Biochemist: A lysine sits in a loop of our target, between an arginine and a glycine. The target is the KH type-2 domain of ribosomal protein uS3 from Desulfovibrio desulfuricans: IRAFVKKLLYHAGLSKIEIERAGGKVRLILSTARPGIVIGRKGVEIEKLRNDLRQKFGREFSLEVNEIR

The starting antibody Fv is: VH: QVQLVQSGAEVKKPGASVKVSCKASGYTFTDYFTHWVRQAPGQGLEWMGYILSKVDLIKYNEKFRGKATMTSDTSASTAYMELSSLRSDDTAVYYCARAADIESGFDYWGQGTTVTVSS VL: DIVMTQSPSTLSASVGDRVTITCKASQDIDDGLAWYQQKPGKAPKLLISDATKLHSGVPSRFSGSGSGTEFTLTISSLQPDDFATYFCQQYESQPYTFGQGTKLEIK

Folding the sequences together gives this model.
Amino acid sequence: IRAFVKKLLYHAGLSKIEIERAGGKVRLILSTARPGIVIGRKGVEIEKLRNDLRQKFGREFSLEVNEIR
Amino acid sequence: QVQLVQSGAEVKKPGASVKVSCKASGYTFTDYFTHWVRQAPGQGLEWMGYILSKVDLIKYNEKFRGKATMTSDTSASTAYMELSSLRSDDTAVYYCARAADIESGFDYWGQGTTVTVSS
Amino acid sequence: DIVMTQSPSTLSASVGDRVTITCKASQDIDDGLAWYQQKPGKAPKLLISDATKLHSGVPSRFSGSGSGTEFTLTISSLQPDDFATYFCQQYESQPYTFGQGTKLEIK
């Protein structure tokens, strides 16, 4: 999971990836200086990421994007 | 005719919980951020966080993490905020508001939901 | 957290006056600032976004200026409908924060 997300988001300036598992749900916490690049207008970029994760790993992820200064 | 209609006023005792709803109409709910903002009596506005329902993307202001739980029902175009373990200092008006992008102004607001926590 | 400080806290003015409200950010927020109007018992209403962009349907007597750390809202000719509380809000850095408000009262 971490390696796949890291590969997909190198172009978006991703600094840190945290993965939390609680019950059957996986939460992906993405830290970036540029949240707008990761999310995209109307969430288009982050939607693509979620779809790619579902296709690759066969599960739904919850997402959080944190700003790092 | 963009509109956000919130659930009605609530009176609760300390220790209870409350779930406020925010029903969107006149726009594609999944394309917009829904923010939650509170206004305590005689105080200013505090940003509580947002949800982008398109991808279940949620961000909390850390001050409210654990107190507030944000969810949505995309089929009903409705955002929810649940407040747990209510205390008297949770007494406030709670607003939902929409934004087109992560860094933009809040262009439409719900009418507000008054939550009163008293013994 | 970025602290947004408004001045004055209360402003008394007459219909037809030109009024200016100032908002100062504790850090550079570029142009990531909005102005809102709030009347008692009602939700805030967006007036200005990105420091200077007038929101659709807002009268042209409202204008915004500034960038970085100092911002102003100007009402060029005050109307009876303009007596309200005004808030600035930054959305450059999370958590998003609001100024404490400026109450504009009839003189």

Structural biologist: That is Lys42. Numbering runs sequentially along each chain; antibody residues carry VH or VL, and all others are the target's. Structures and binding effects alike are computed, not measured, and may be mistaken.

Biochemist: The first mutant has aspartate in place of VH Val55, glutamate in place of VH Ala100 and histidine in place of VL Ser93. What happens?

Structural biologist: The valine contacts Ile46, Glu47 and Arg50, the alanine grazes Lys42, and the serine hydrogen-bonds to Arg69. Predicted affinity is about unchanged. The glutamate forms a salt bridge with Lys42 and the histidine hydrogen-bonds to Glu67, but repulsion between the aspartate and Glu47 may cancel those gains.

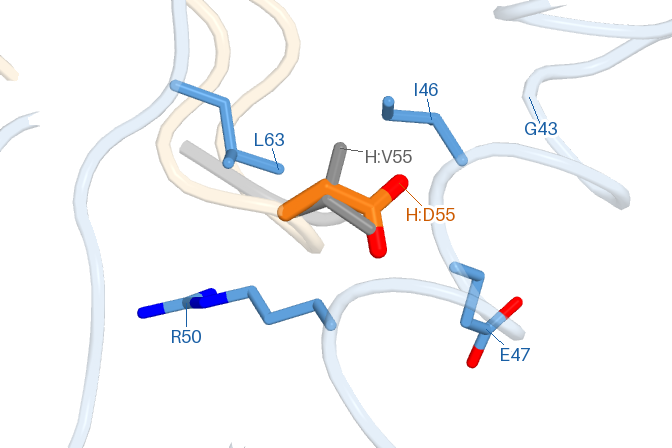
Aspartate in place of VH Val55 near Ile46, Glu47 and Arg50, with the old side chain gray, the new orange and target residues blue. Dashes in these pictures mark polar contacts in a single prediction; only those that persist from model to model count as bonds in the text.

Biochemist: What about asparagine in place of VH Asp56, tyrosine in place of VH Asp101 and alanine in place of VL Glu92?

Structural biologist: VH Asp56 pairs with Lys25, VH Asp101 brushes Arg41 and Lys42, and VL Glu92 skims Glu67. Predicted binding is weaker. The complex cannot be modelled reliably, so contacts offer no explanation.

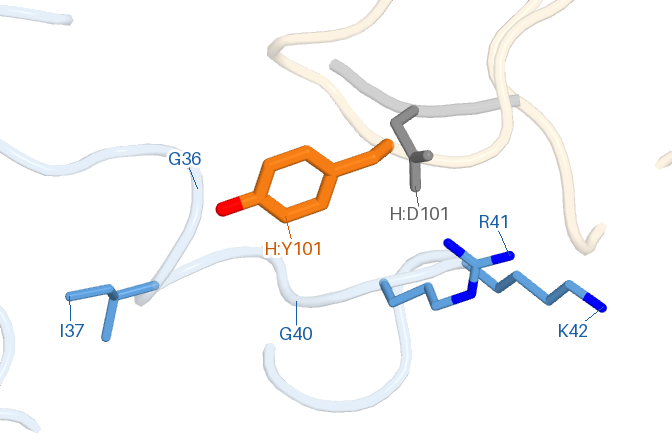
Tyrosine in place of VH Asp101, near Arg41 and Lys42.

Biochemist: And histidine in place of VH Tyr50, leucine in place of VH Asp56 and valine in place of VH Ile58?

Structural biologist: The tyrosine just reaches Ile39 and Val65, the aspartate pairs with Lys25, and the isoleucine bonds backbone to backbone with Leu63. Predicted affinity falls. Again the geometry is too uncertain to suggest why.

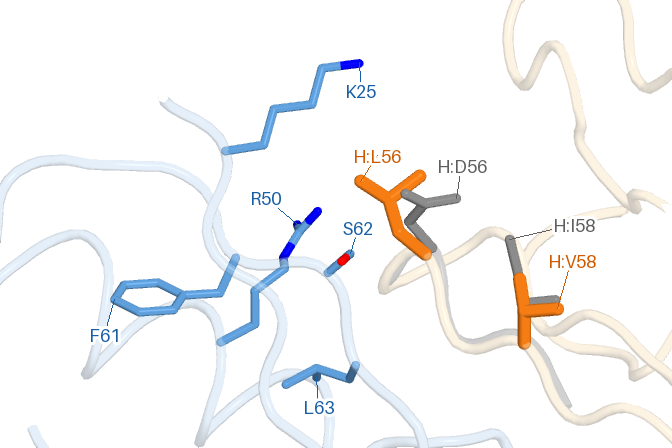
Leucine in place of VH Asp56 and valine in place of VH Ile58, near Lys25 and Leu63.

Biochemist: What does alanine in place of VH Val55 do?

Structural biologist: The valine lies against helix residues Ile46, Glu47 and Arg50. Predicted binding is far stronger, making this the running best. Alanine still touches Ile46 and Glu47, while VH Phe33 reaches Ile39, VH Lys54 reaches Gly43 and VH Leu57 reaches Ile46. The smaller side chain probably lets its neighbours settle closer.

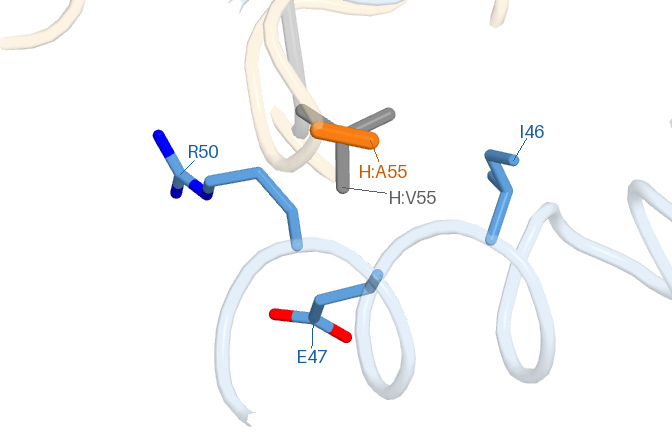
Alanine in place of VH Val55, beside Ile46, Glu47 and Arg50.

Biochemist: Suppose we add valine in place of VH Ala100, glutamine in place of VH Glu103 and lysine in place of VL Asp30?

Structural biologist: The alanine grazes Lys42; the others have no lasting contact. Predicted affinity rises, and all three changes join the running best. Valine rests against Lys42, while the other two still lack partners. That packing may help, as may the altered charge, but their effects cannot be separated.

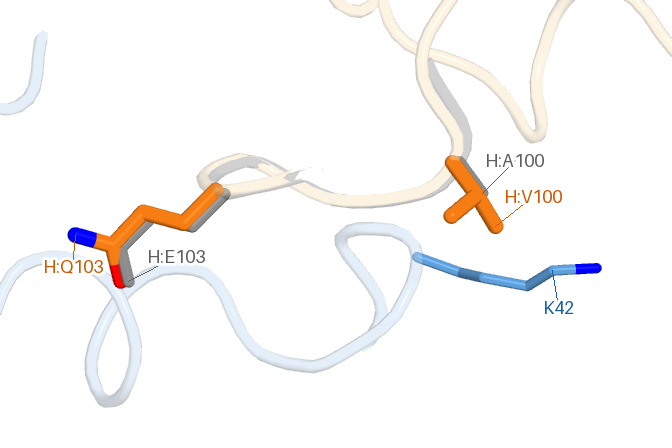
Valine in place of VH Ala100 and glutamine in place of VH Glu103, with Lys42.

Biochemist: How about asparagine in place of VH Asp56, alone?

Structural biologist: Besides pairing with Lys25, the aspartate now touches Arg50 and Ser62 and shares a backbone hydrogen bond with Leu63. The change is predicted to be helpful and is kept. Asparagine trades the salt bridge for a hydrogen bond to Phe61's backbone, and VH Ser53 gains a backbone bond with Arg50. The amide can donate a hydrogen bond, which aspartate cannot, and that likely suits this spot.

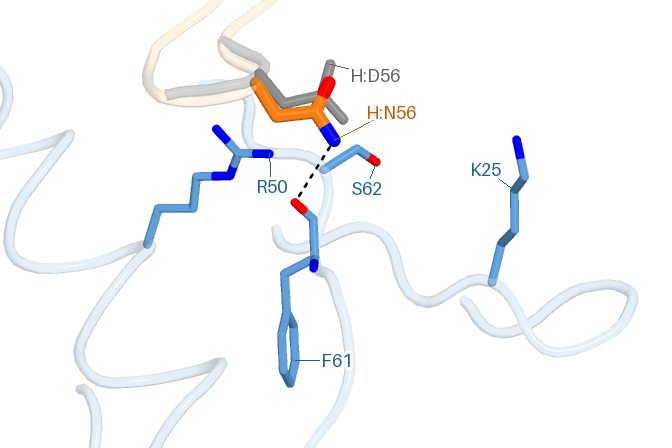
Asparagine in place of VH Asp56, among Lys25, Arg50, Phe61 and Ser62.

Biochemist: And valine in place of VL Ile29?

Structural biologist: The isoleucine has no stable target contact. The change is predicted to be harmless but is not kept. Valine has none either, which probably explains it.

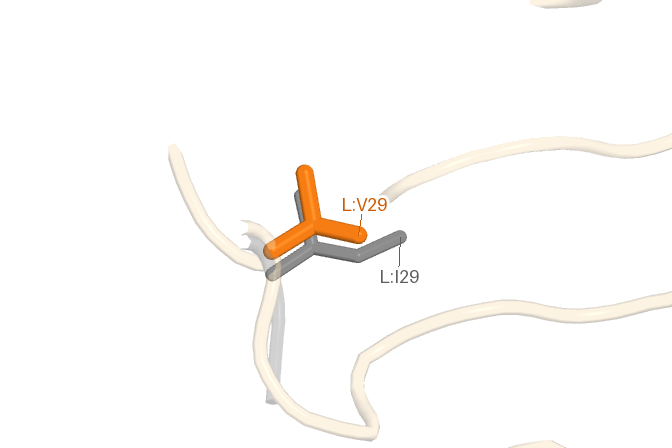
Valine in place of VL Ile29, with no target residue close enough to draw.

Biochemist: What of asparagine in place of VH Phe33, phenylalanine in place of VH Tyr50 and aspartate in place of VL Glu92?

Structural biologist: VH Phe33 leans on Ile39, VH Tyr50 brushes it, and VL Glu92 skims Glu67. Predicted affinity is much lower. None of the replacements holds a contact, and packing against Glu47 and Lys42 is lost elsewhere. Uncovering hydrophobic Ile39 is a plausible cause, though no change is isolated.

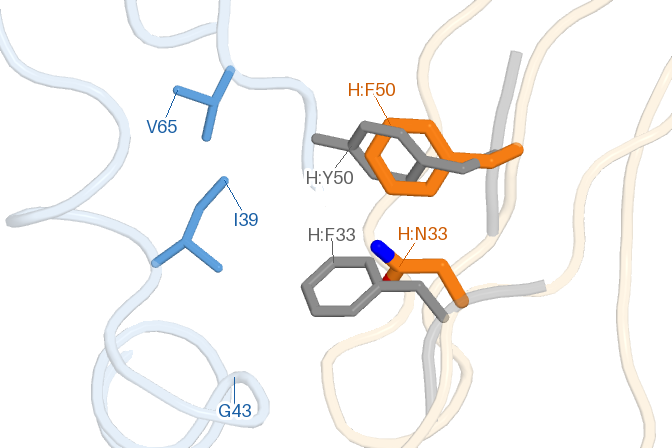
Asparagine in place of VH Phe33 and phenylalanine in place of VH Tyr50, near Ile39 and Val65.

Biochemist: Then valine in place of VH Ala55, valine in place of VH Asn56 and arginine in place of VL Ser93?

Structural biologist: The alanine touches Ile46 and Glu47, the asparagine engages Arg50 and Phe61 through Leu63, and the serine now hydrogen-bonds to Glu67. Predicted binding is far weaker. The Phe61 bond disappears, VH Leu57 leaves Ile46, backbone bonds with Arg50 break, and the arginine sits beside Arg69. Crowding, lost bonds and repulsion could all contribute.

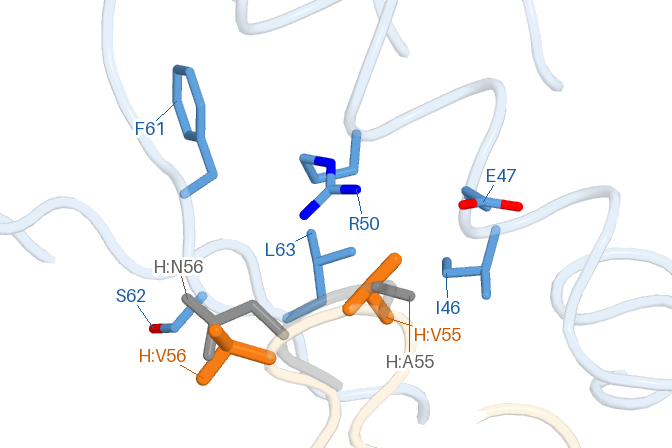
Valine in place of both VH Ala55 and VH Asn56, near Ile46, Arg50 and Phe61.

Biochemist: What follows from threonine in place of VH Asp101?

Structural biologist: The aspartate hydrogen-bonds to Lys42's backbone. Predicted affinity falls sharply. Threonine finds no steady partner, VH Val100 leaves Lys42, and the VL bonds to Glu67 vanish. The carboxylate seems to anchor a wider stretch of the interface.

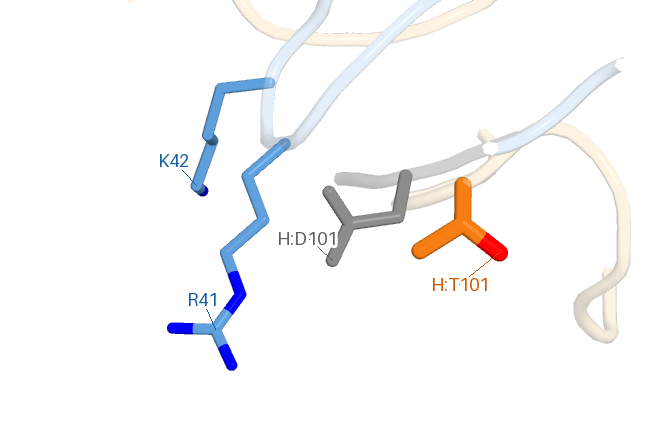
Threonine in place of VH Asp101, near Arg41 and Lys42.

Biochemist: And valine in place of VH Ile102?

Structural biologist: The isoleucine rests on Ile39. Predicted binding is much the same, so the running best stands. Valine keeps that contact, suggesting the extra carbon is dispensable.

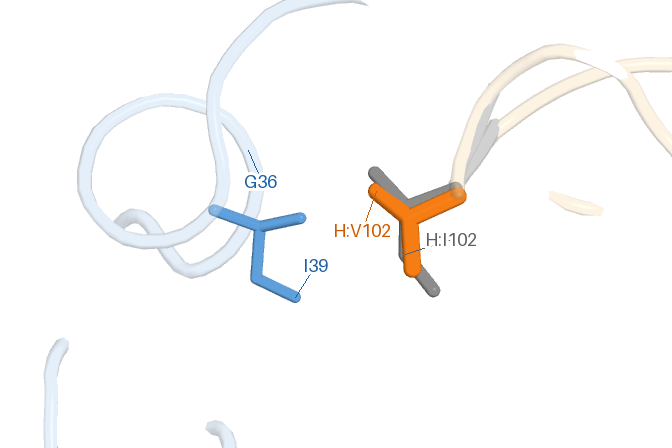
Valine in place of VH Ile102, beside Gly36 and Ile39.

Biochemist: What about alanine in place of VH Gly105?

Structural biologist: The glycine makes no persistent target contact. Predicted affinity holds level, and glycine stays. The added methyl apparently fits without engaging the target.

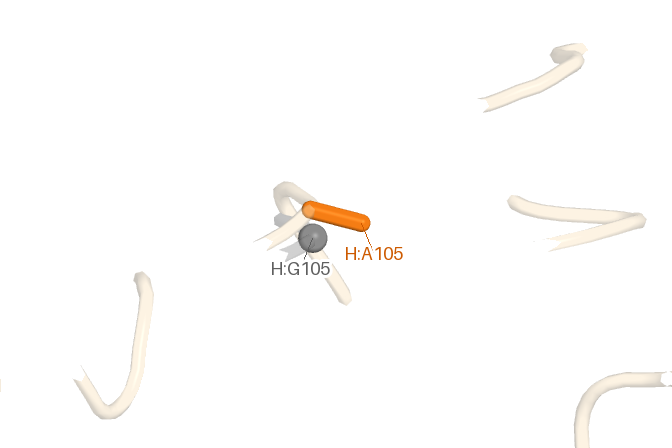
Alanine in place of VH Gly105, with no target residue in range.

Biochemist: How does aspartate in place of VL Ser93 fare?

Structural biologist: The serine hydrogen-bonds to Glu67. This mutant is inferior by the score. Aspartate pairs with Arg69 but lies near Glu67, which loses its backbone bond with VL Gln94. Repulsion probably outweighs the new salt bridge.

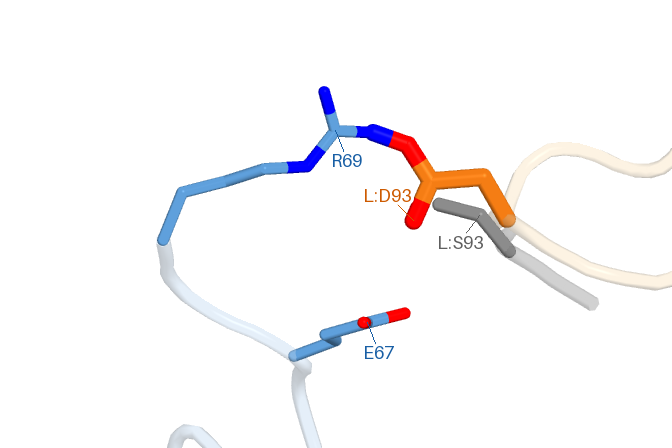
Aspartate in place of VL Ser93, near Glu67 and Arg69.

Biochemist: And histidine in place of VH Leu57?

Structural biologist: The leucine nestles among Ile39, Ile46, Leu63 and Glu64. The change is predicted to be harmful. Histidine keeps much of that packing and bonds to Leu63's backbone, but contacts elsewhere with Arg50, Ser62 and Glu67 are lost. A polar ring may fit this largely hydrophobic patch poorly.

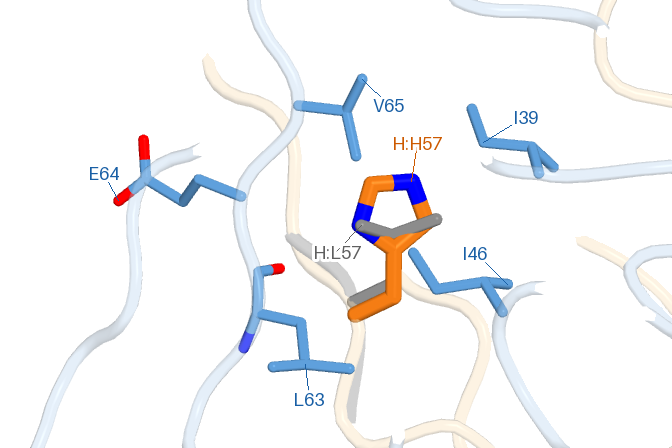
Histidine in place of VH Leu57, among Ile39, Ile46 and Leu63.

Biochemist: What does glutamate in place of VH Val100 do?

Structural biologist: The valine lies against Lys42. Predicted affinity barely moves, and valine stays. Glutamate keeps the packing and adds a salt bridge to Lys42, perhaps offset by the cost of shedding water.

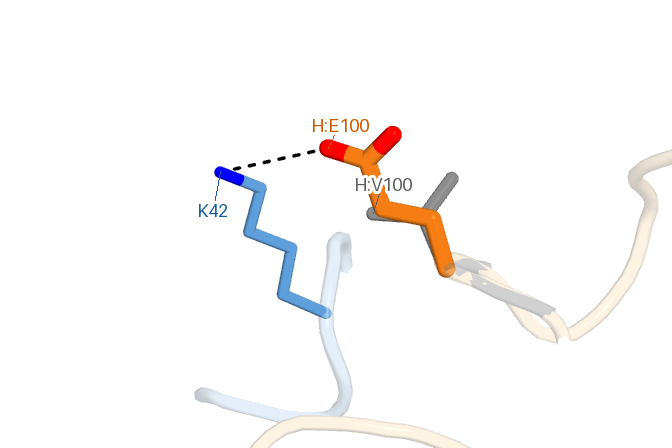
Glutamate in place of VH Val100, beside Lys42.

Biochemist: How about leucine in place of VH Tyr50?

Structural biologist: The tyrosine only brushes Ile39. Predicted affinity is lower. Leucine holds no contact, and some interactions with Arg50 and Glu67 lapse elsewhere, so the ring may brace neighbouring loops.

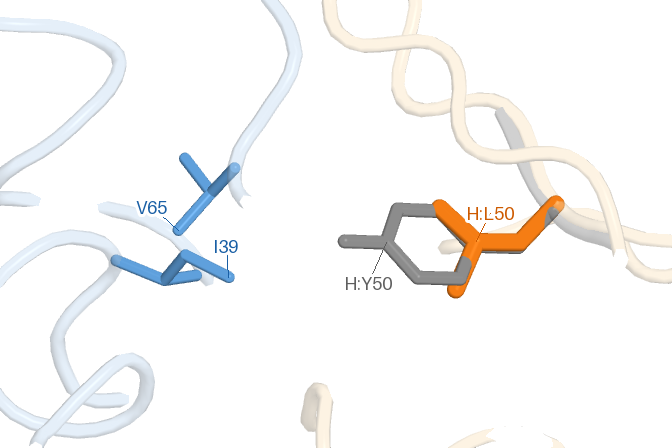
Leucine in place of VH Tyr50, near Ile39 and Val65.

Biochemist: And lysine in place of VL Glu92?

Structural biologist: The glutamate skims Glu67. Predicted binding is about equal, and the running best stands. Lysine finds no partner, and backbone bonds with Arg50 and Glu67 are lost elsewhere; the contacts do not explain why that costs so little.

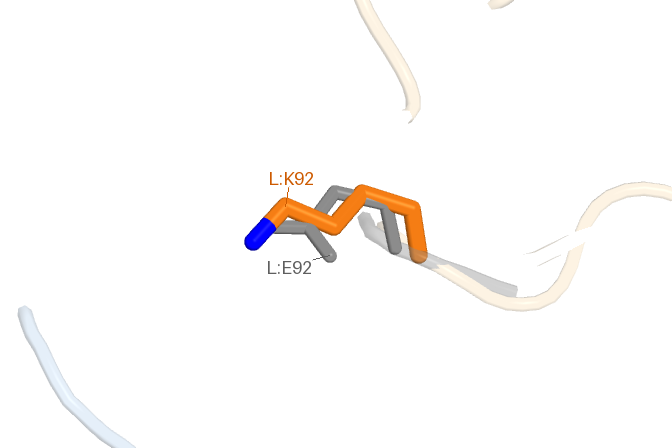
Lysine in place of VL Glu92, with no target residue near enough to show.

Biochemist: Which design is best overall?

Structural biologist: The one carrying VH Ala55, VH Asn56, VH Val100, VH Gln103 and VL Lys30. Its interface is confidently modelled, and its predicted binding is far stronger than at the start: VH: QVQLVQSGAEVKKPGASVKVSCKASGYTFTDYFTHWVRQAPGQGLEWMGYILSKANLIKYNEKFRGKATMTSDTSASTAYMELSSLRSDDTAVYYCARAVDIQSGFDYWGQGTTVTVSS VL: DIVMTQSPSTLSASVGDRVTITCKASQDIKDGLAWYQQKPGKAPKLLISDATKLHSGVPSRFSGSGSGTEFTLTISSLQPDDFATYFCQQYESQPYTFGQGTKLEIK

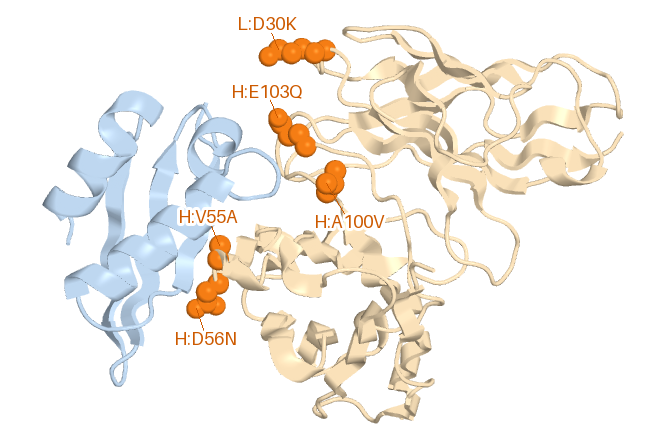
The final complex, with the target pale blue, the binder pale orange and changed side chains as orange spheres.

Biochemist: So what does this target want from a binder?

Structural biologist: The predictions favor hydrophobic cover for Ile39 from VH Phe33, VH Leu57 and isoleucine or valine at VH 102, with VH Tyr50 nearby. They favor small alanine at VH 55 against the helix, and hydrogen bonds to the target's backbone: VH Asn56 to Phe61, VH Asp101 to Lys42, and main-chain pairing with Leu63. Either valine or glutamate at VH 100 can lie against Lys42, while neutral serine at VL 93 suits the oppositely charged Glu67 and Arg69. They argue against bulk at VH 55, a polar ring at VH 57, losing the carboxylate at VH 101, and aspartate or possibly arginine at VL 93. An added salt bridge alone is no guarantee of higher predicted affinity.